Target, 4-hydroxythreonine-4-phosphate dehydrogenase from Escherichia coli (possibly one domain): MERKPVLGIFLGEAAGIGPELVAKVVADGTVYKYCRPVLIGDARVLALGQKIAGVHFQWNVISDPTEADWTTGNVPLLDLKAKF

Starting antibody Fv: VH: QVQLQQSDAELVKPGASVKISCKASGYTSNDYFMHWVKQKPEQGLEWIGYIRVDDGDTKYNEKFKGKATLTADKSSSTAYMQLNSLTSEDSAVYFCKMLPLDYWGQGTTLTVSS VL: DIVMTQSQKFMSTSLGNRVSVTCKASQNINDAVAWFQQKPGQSPKTLIYSTSNRFSGVPDRFTGSGSGTDFTLTINNVQSEDLAEYFCQQNSNGRMTFGGGTKLEIK

Antibody residues are labelled VH or VL and numbered sequentially along each chain; unlabelled residues belong to the target. Initially, VH meets the helical region around Ala27 to Tyr32, VL lies along the strand bearing Gln58 and Trp59, and both reach the Thr71 to Asn74 loop. All structures and outcomes here are computed predictions, with nothing measured experimentally.

Trial 1 makes VL Ala32Asn in CDR-L1, where the alanine only grazes Gln58 and Asn60. The substitution is classified as affinity-enhancing in prediction and joins the incumbent, the best design so far. The asparagine packs against Asn60 and hydrogen-bonds to the Val61 backbone, as VL Asn30 now does too. Its amide probably satisfies an exposed strand edge, which a methyl group cannot.

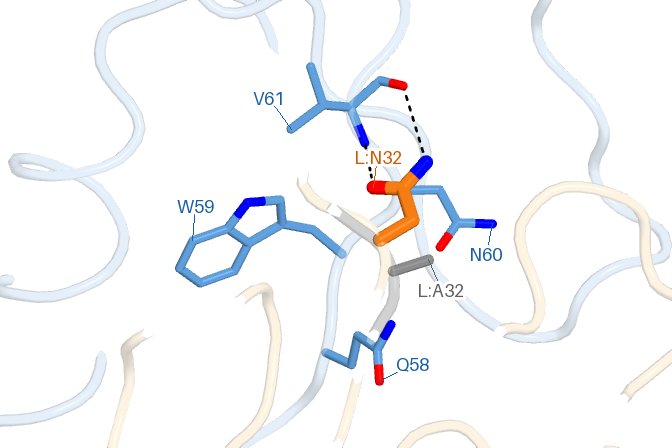
VL Ala32Asn beside Gln58 to Val61, with the old side chain gray, the new one orange and target residues blue. Dashes in these pictures mark polar contacts in a single prediction; the description keeps to bonds found in a majority of the models.

Trial 2 tests VL Met96Trp at a CDR-L3 position with no stable target contact. The predicted binding verdict is unfavorable. Tryptophan makes no stable contact either, while VL Tyr49 loses His56. The bulky ring may disturb neighboring antibody residues.

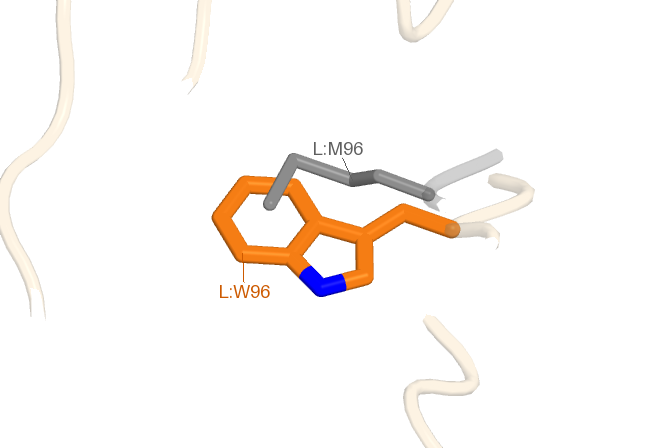
VL Met96Trp, with no target residue near enough to be drawn.

Trial 3, VL Asn32Pro, replaces the amide bonded to Val61. This variant is expected to bind less tightly than the incumbent. Proline packs against Gln58, Asn60 and Asn74 but cannot donate a hydrogen bond, and VL Asn30 also loses its bond to Val61. Packing seems a poor replacement for polar pairing here.

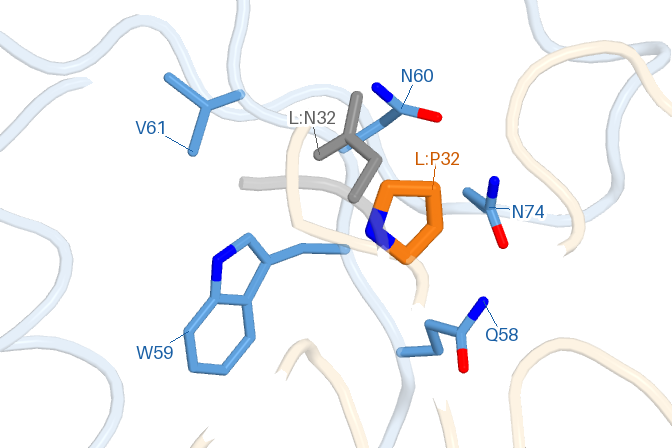
VL Asn32Pro with Gln58 to Val61 and Asn74.

Trial 4 combines VH Asp31Ser, VH Leu99Gln and VL Asn30Met. The original residues respectively contact Lys4 (by salt bridge) and Tyr32, pack on Gly73, and bond to the Val61 backbone. The set is predicted to be affinity-neutral and is not kept. Serine only brushes Gly29 and Lys33, glutamine adds a hydrogen bond to Asn74, and methionine lies along Val61 to Ser63. Gains and losses may cancel.

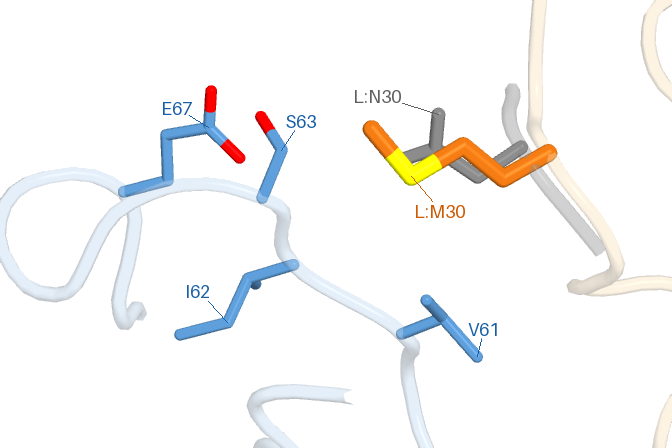
VL Asn30Met with Val61, Ile62, Ser63 and Glu67.

Trial 5 introduces VH Tyr27Glu, VL Phe55Tyr and VL Asn91Met. The tyrosine packs on Asp28 and bonds to the backbone on either side, the phenylalanine rests on His56, and the asparagine bonds to Asn60 and the Thr72 backbone. The computed verdict is strongly unfavorable. No reliable complex emerges. A carboxylate near Asp28 and the loss of the amide are plausible causes, neither isolated.

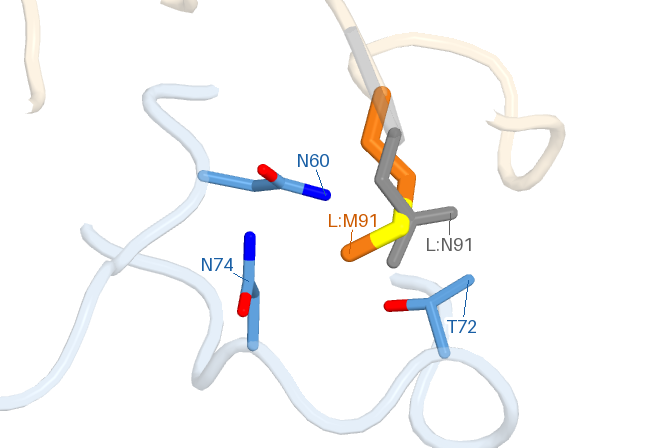
VL Asn91Met with Asn60, Thr72 and Asn74.

Trial 6 makes VH Ser29Pro in CDR-H1, where serine sits against Gly29. The variant is expected to bind about as tightly as the incumbent, which stays. Proline packs on Asp28 instead, apparently trading one modest contact for another.

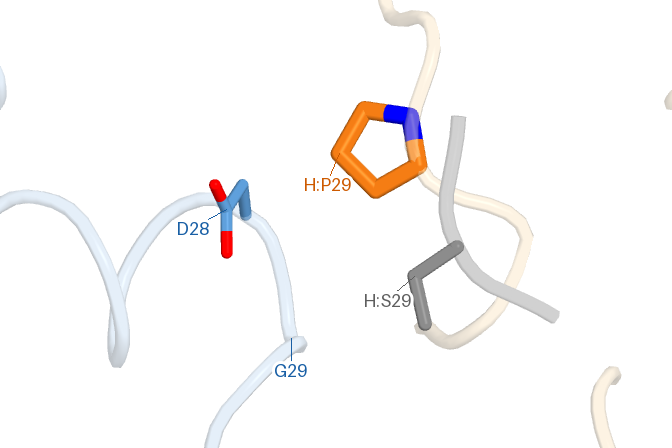
VH Ser29Pro with Asp28 and Gly29.

Trial 7 tests VL Gly94Asn in CDR-L3, where glycine scarcely reaches Thr71 and Thr72. Its predicted classification is affinity-reducing. Asparagine packs on Asp69 and hydrogen-bonds to Thr71, but VH Lys59 loses its own bond to Thr71. The new side chain may merely displace an existing partner while restricting a loop that suits glycine.

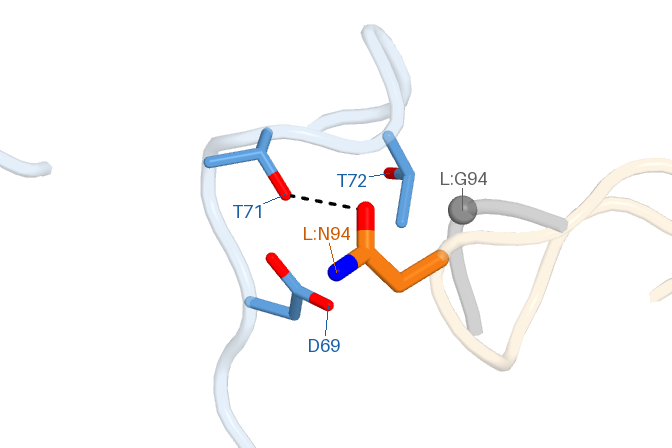
VL Gly94Asn with Asp69, Thr71 and Thr72.

Trial 8, VH Asp31Ala, removes the CDR-H1 carboxylate that pairs with Lys4 and packs on Tyr32. The modelled verdict is favorable, and the substitution is carried forward. Alanine settles against Gly29, VH Ser29 bonds to the Asp28 backbone, and VH Pro100 reaches Ala27. A small nonpolar group probably fits this helix well enough to outweigh the salt bridge. Serine gave no evident gain in trial 4, but was not tested alone.

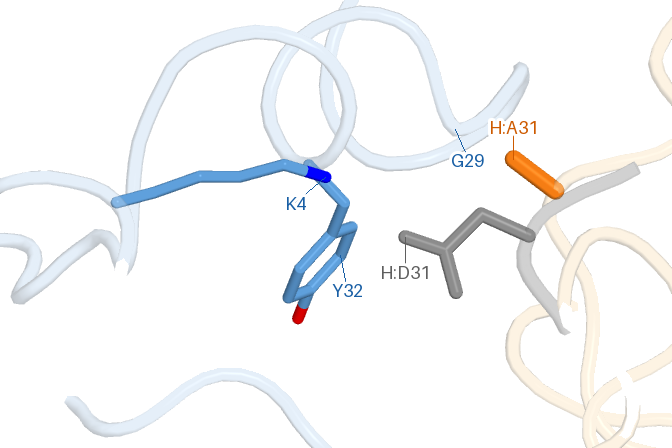
VH Asp31Ala with Lys4, Gly29 and Tyr32.

Trial 9 makes VL Asn32Thr, again replacing the residue that packs on Asn60 and Val61 and bonds to the latter's backbone. The variant is expected to bind less tightly than the incumbent. Threonine retains only the Asn60 contact. Although polar, it is probably too short to reach the Val61 backbone.

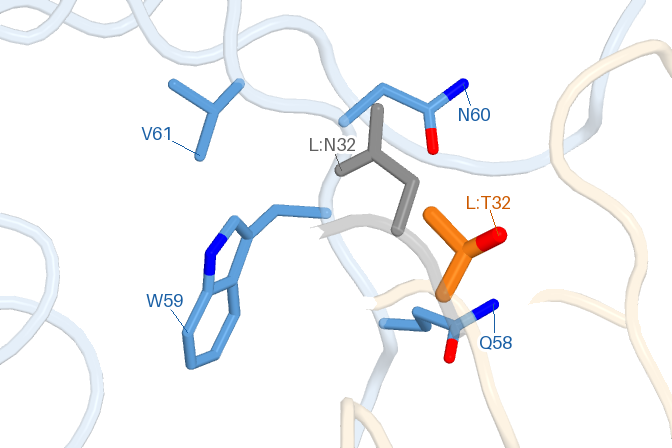
VL Asn32Thr with Gln58 to Val61.

Trial 10 combines VH Phe33Lys, VL Asn93Asp and VL Gly94Asp. The phenylalanine packs on Thr71 and Gly73, while the VL pair lightly touches the Asp69 to Thr72 stretch. The set is predicted to be strongly affinity-reducing. The model finds no dependable binding arrangement. Losing the aromatic ring and placing carboxylates near Asp69 could both contribute.

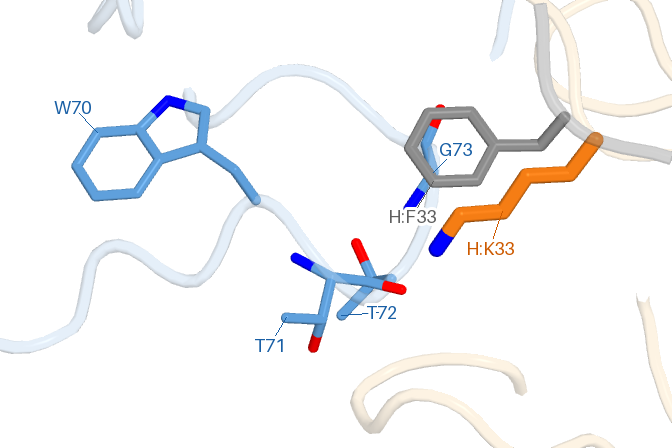
VH Phe33Lys with Trp70 to Gly73.

Trial 11 introduces VH Phe33Tyr, VL Ser50Ala and VL Phe55Leu. The old residues respectively pack on Thr71 and Gly73, bond to the Trp59 backbone, and pack on His56. The predicted verdict is strongly unfavorable. Tyrosine adds a bond to the Trp70 backbone, but VH Tyr50 loses its bond to Thr71. Alanine keeps only packing on Trp59, and leucine hardly reaches His56. These losses may matter, though they do not clearly explain so large a drop.

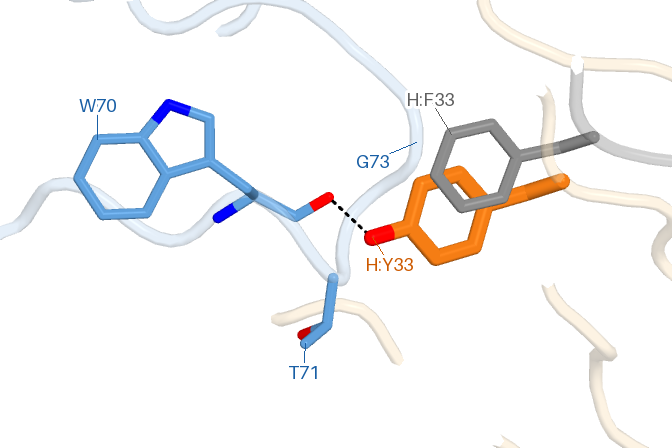
VH Phe33Tyr with Trp70, Thr71 and Gly73.

Trial 12 brings together VH Ser29Pro, VH Arg52Phe and VL Ser50Gly. The serines bond to the backbones of Asp28 and Trp59 respectively, and the CDR-H2 arginine lies near the like-charged Lys4. The variant is expected to bind more tightly and becomes the incumbent. Proline packs on Asp28, phenylalanine packs on Tyr32, and glycine has no lasting contact. VH Asn30 also gains backbone bonds to Asp28. Exchanging charge repulsion for aromatic packing is a plausible explanation, but the individual contributions are unresolved.

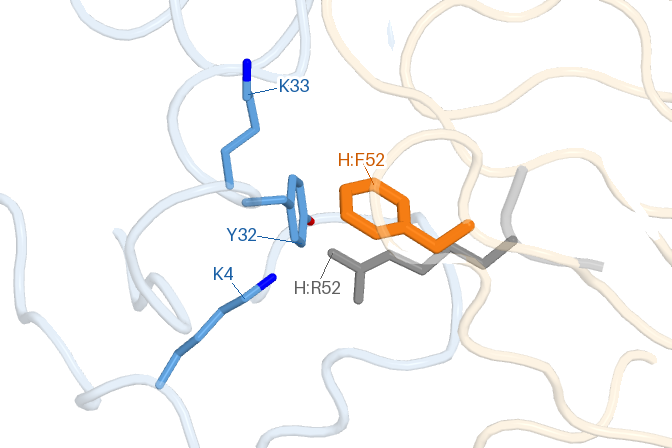
VH Arg52Phe with Lys4, Tyr32 and Lys33.

Trial 13 tests VH Leu99Phe, VL Tyr49Met and VL Gly94Leu. The leucine packs on Gly73, the tyrosine on Gln58 and Trp59, and the glycine backbone bonds to Asp69. The computed classification is affinity-reducing. Both VL positions keep their contacts, and phenylalanine extends to Tyr32, Asn74 and Val75. However, VH Phe33 loses Gly73 and CDR-H1 loses bonds to Asp28, suggesting that added bulk shifts neighboring loops.

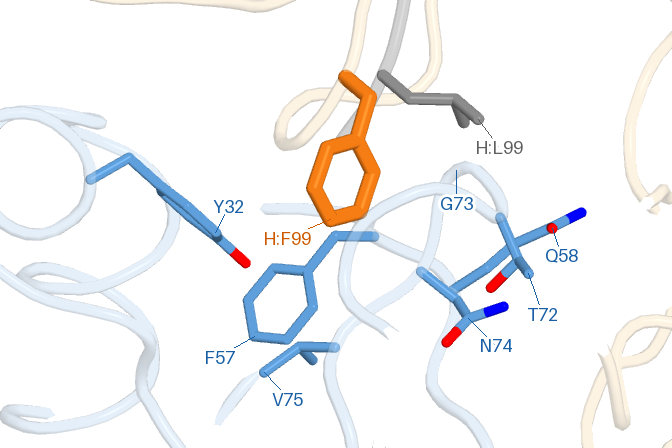
VH Leu99Phe with Tyr32, Phe57, Gln58 and Thr72 to Val75.

Trial 14 makes VH Asp57Glu at a CDR-H2 position lacking a stable contact. The predicted verdict is neutral, and the incumbent stays. The longer side chain reaches Met1, but touching a probably mobile terminus seems to add little.

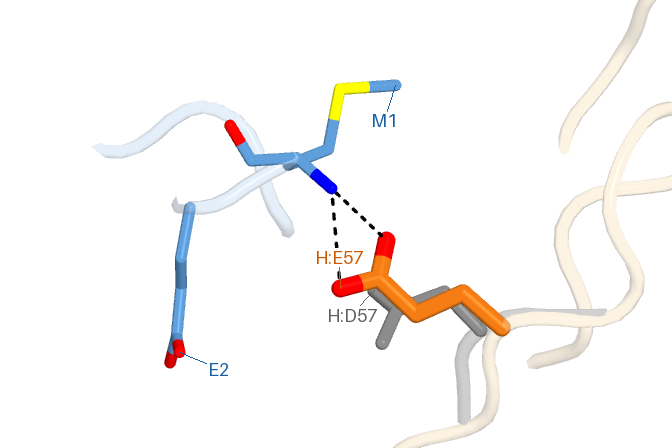
VH Asp57Glu with Met1 and Glu2.

Trial 15, VH Asn30Ala, replaces a residue that bonds to Asp28 through its backbone and to Asp28 and Thr30 through its side chain. The variant is expected to bind about as tightly as the incumbent and is not kept. The backbone bonds survive, suggesting that they matter more than the amide does.

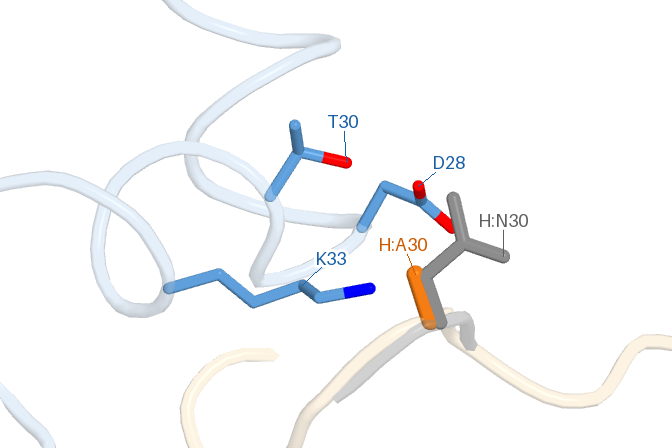
VH Asn30Ala with Asp28, Thr30 and Lys33.

Trial 16 combines VH Phe52Leu, VL Asn32Ser and VL Ser92His. The phenylalanine packs on Tyr32, the asparagine bonds to the Val61 backbone, and the serine skims Asn60, Asp69 and Thr72. The set is predicted to be affinity-reducing. Leucine leaves Tyr32 and only grazes Lys4, while the new serine and histidine both bond to Asn60. Those bonds apparently fail to make up for the lost aromatic packing and Val61 contact.

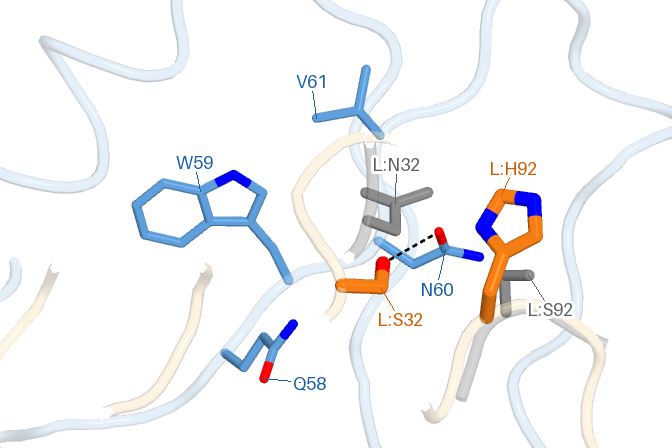
VL Asn32Ser and VL Ser92His with Gln58 to Val61.

Trial 17 introduces VH Asn30Thr, VH Asp57Glu and VL Asn93Arg. VH Asn30 bonds to Asp28 and Thr30, VH Asp57 has no stable partner, and VL Asn93 barely reaches Asp69 and Thr72. The modelled verdict is favorable, and all three are carried forward. Threonine keeps the Asp28 bonds and packs on Lys33, glutamate bonds to the Met1 backbone, and arginine forms a salt bridge with Glu67. Since the glutamate was neutral alone, the salt bridge or the threonine is the likelier source, though neither is isolated.

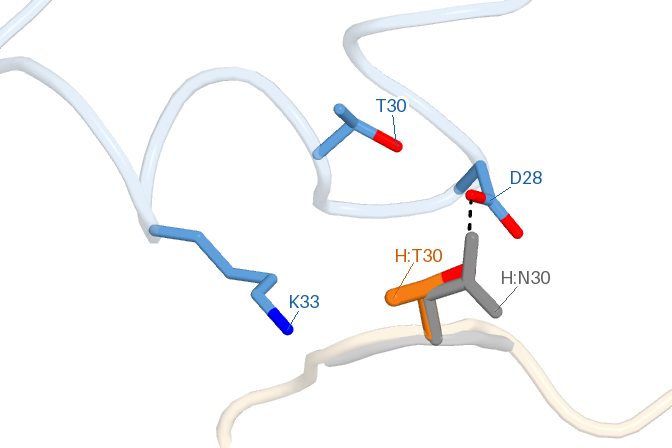
VH Asn30Thr with Asp28, Thr30 and Lys33.

Trial 18 tests VH Pro100Leu, VH Asp102Pro and VL Arg93Glu. In CDR-H3, the proline packs on Val26 and Tyr32, and the aspartate bonds to Gln58 and, backbone to backbone, to His56. The arginine pairs with Glu67. The variant is expected to bind far less tightly than the incumbent. No credible pose is obtained. Moving the proline may reshape CDR-H3 and removes a backbone donor, while glutamate would repel Glu67.

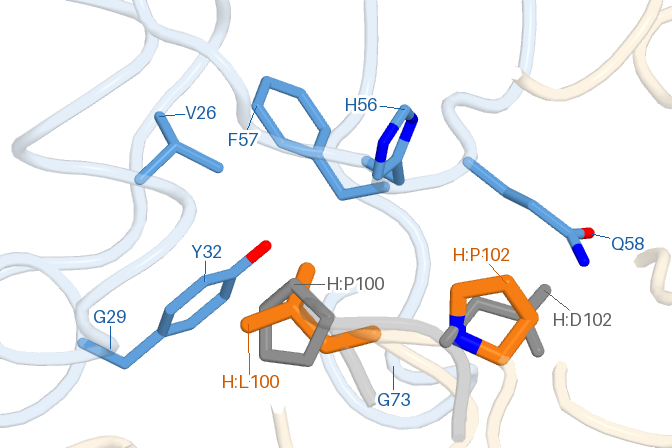
VH Pro100Leu and VH Asp102Pro with Val26, Gly29, Tyr32, His56 to Gln58 and Gly73.

The best design overall comes from trial 17. It has a confidently modelled interface and is predicted to bind far better than the start. It carries VH Ser29Pro, Asn30Thr, Asp31Ala, Arg52Phe and Asp57Glu, together with VL Ala32Asn, Ser50Gly and Asn93Arg.

Final antibody Fv: VH: QVQLQQSDAELVKPGASVKISCKASGYTPTAYFMHWVKQKPEQGLEWIGYIFVDDGETKYNEKFKGKATLTADKSSSTAYMQLNSLTSEDSAVYFCKMLPLDYWGQGTTLTVSS VL: DIVMTQSQKFMSTSLGNRVSVTCKASQNINDNVAWFQQKPGQSPKTLIYGTSNRFSGVPDRFTGSGSGTDFTLTINNVQSEDLAEYFCQQNSRGRMTFGGGTKLEIK

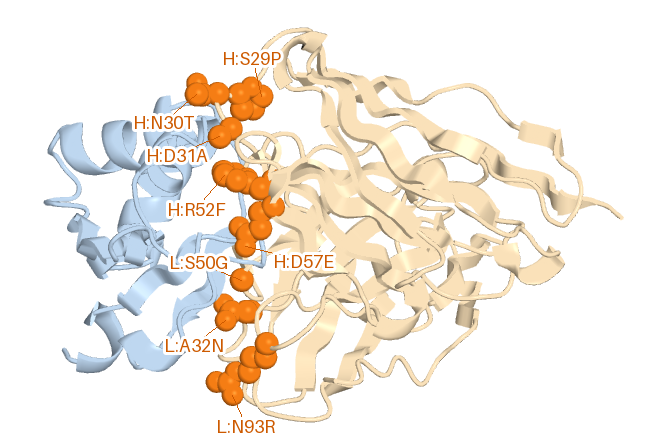
The final complex, with the target pale blue, the antibody pale orange and side chains that differ from the start as orange spheres.

For this target, the predictions most clearly favor asparagine at VL 32, able to bond to the Val61 backbone, and a small nonpolar residue at VH 31 against Gly29. At VH 30, backbone bonding to Asp28 appears more important than the side chain. Combined substitutions also point, less certainly, to an aromatic ring at VH 52 against Tyr32 and a positive charge at VL 93 facing Glu67.

The favored designs retain phenylalanine at VH 33 near Gly73 and at VL 55 against His56, an amide at VL 91 for the Thr72 backbone, and a CDR-H3 that packs on Val26 and Ala27 while bonding to His56 and Gln58. The predictions argue against proline or short hydroxyl side chains at VL 32, replacing the glycine at VL 94, and tryptophan at VL 96. More tentatively, they disfavor carboxylates near Asp28, Glu67 or Asp69, and extra contacts gained by displacing established ones.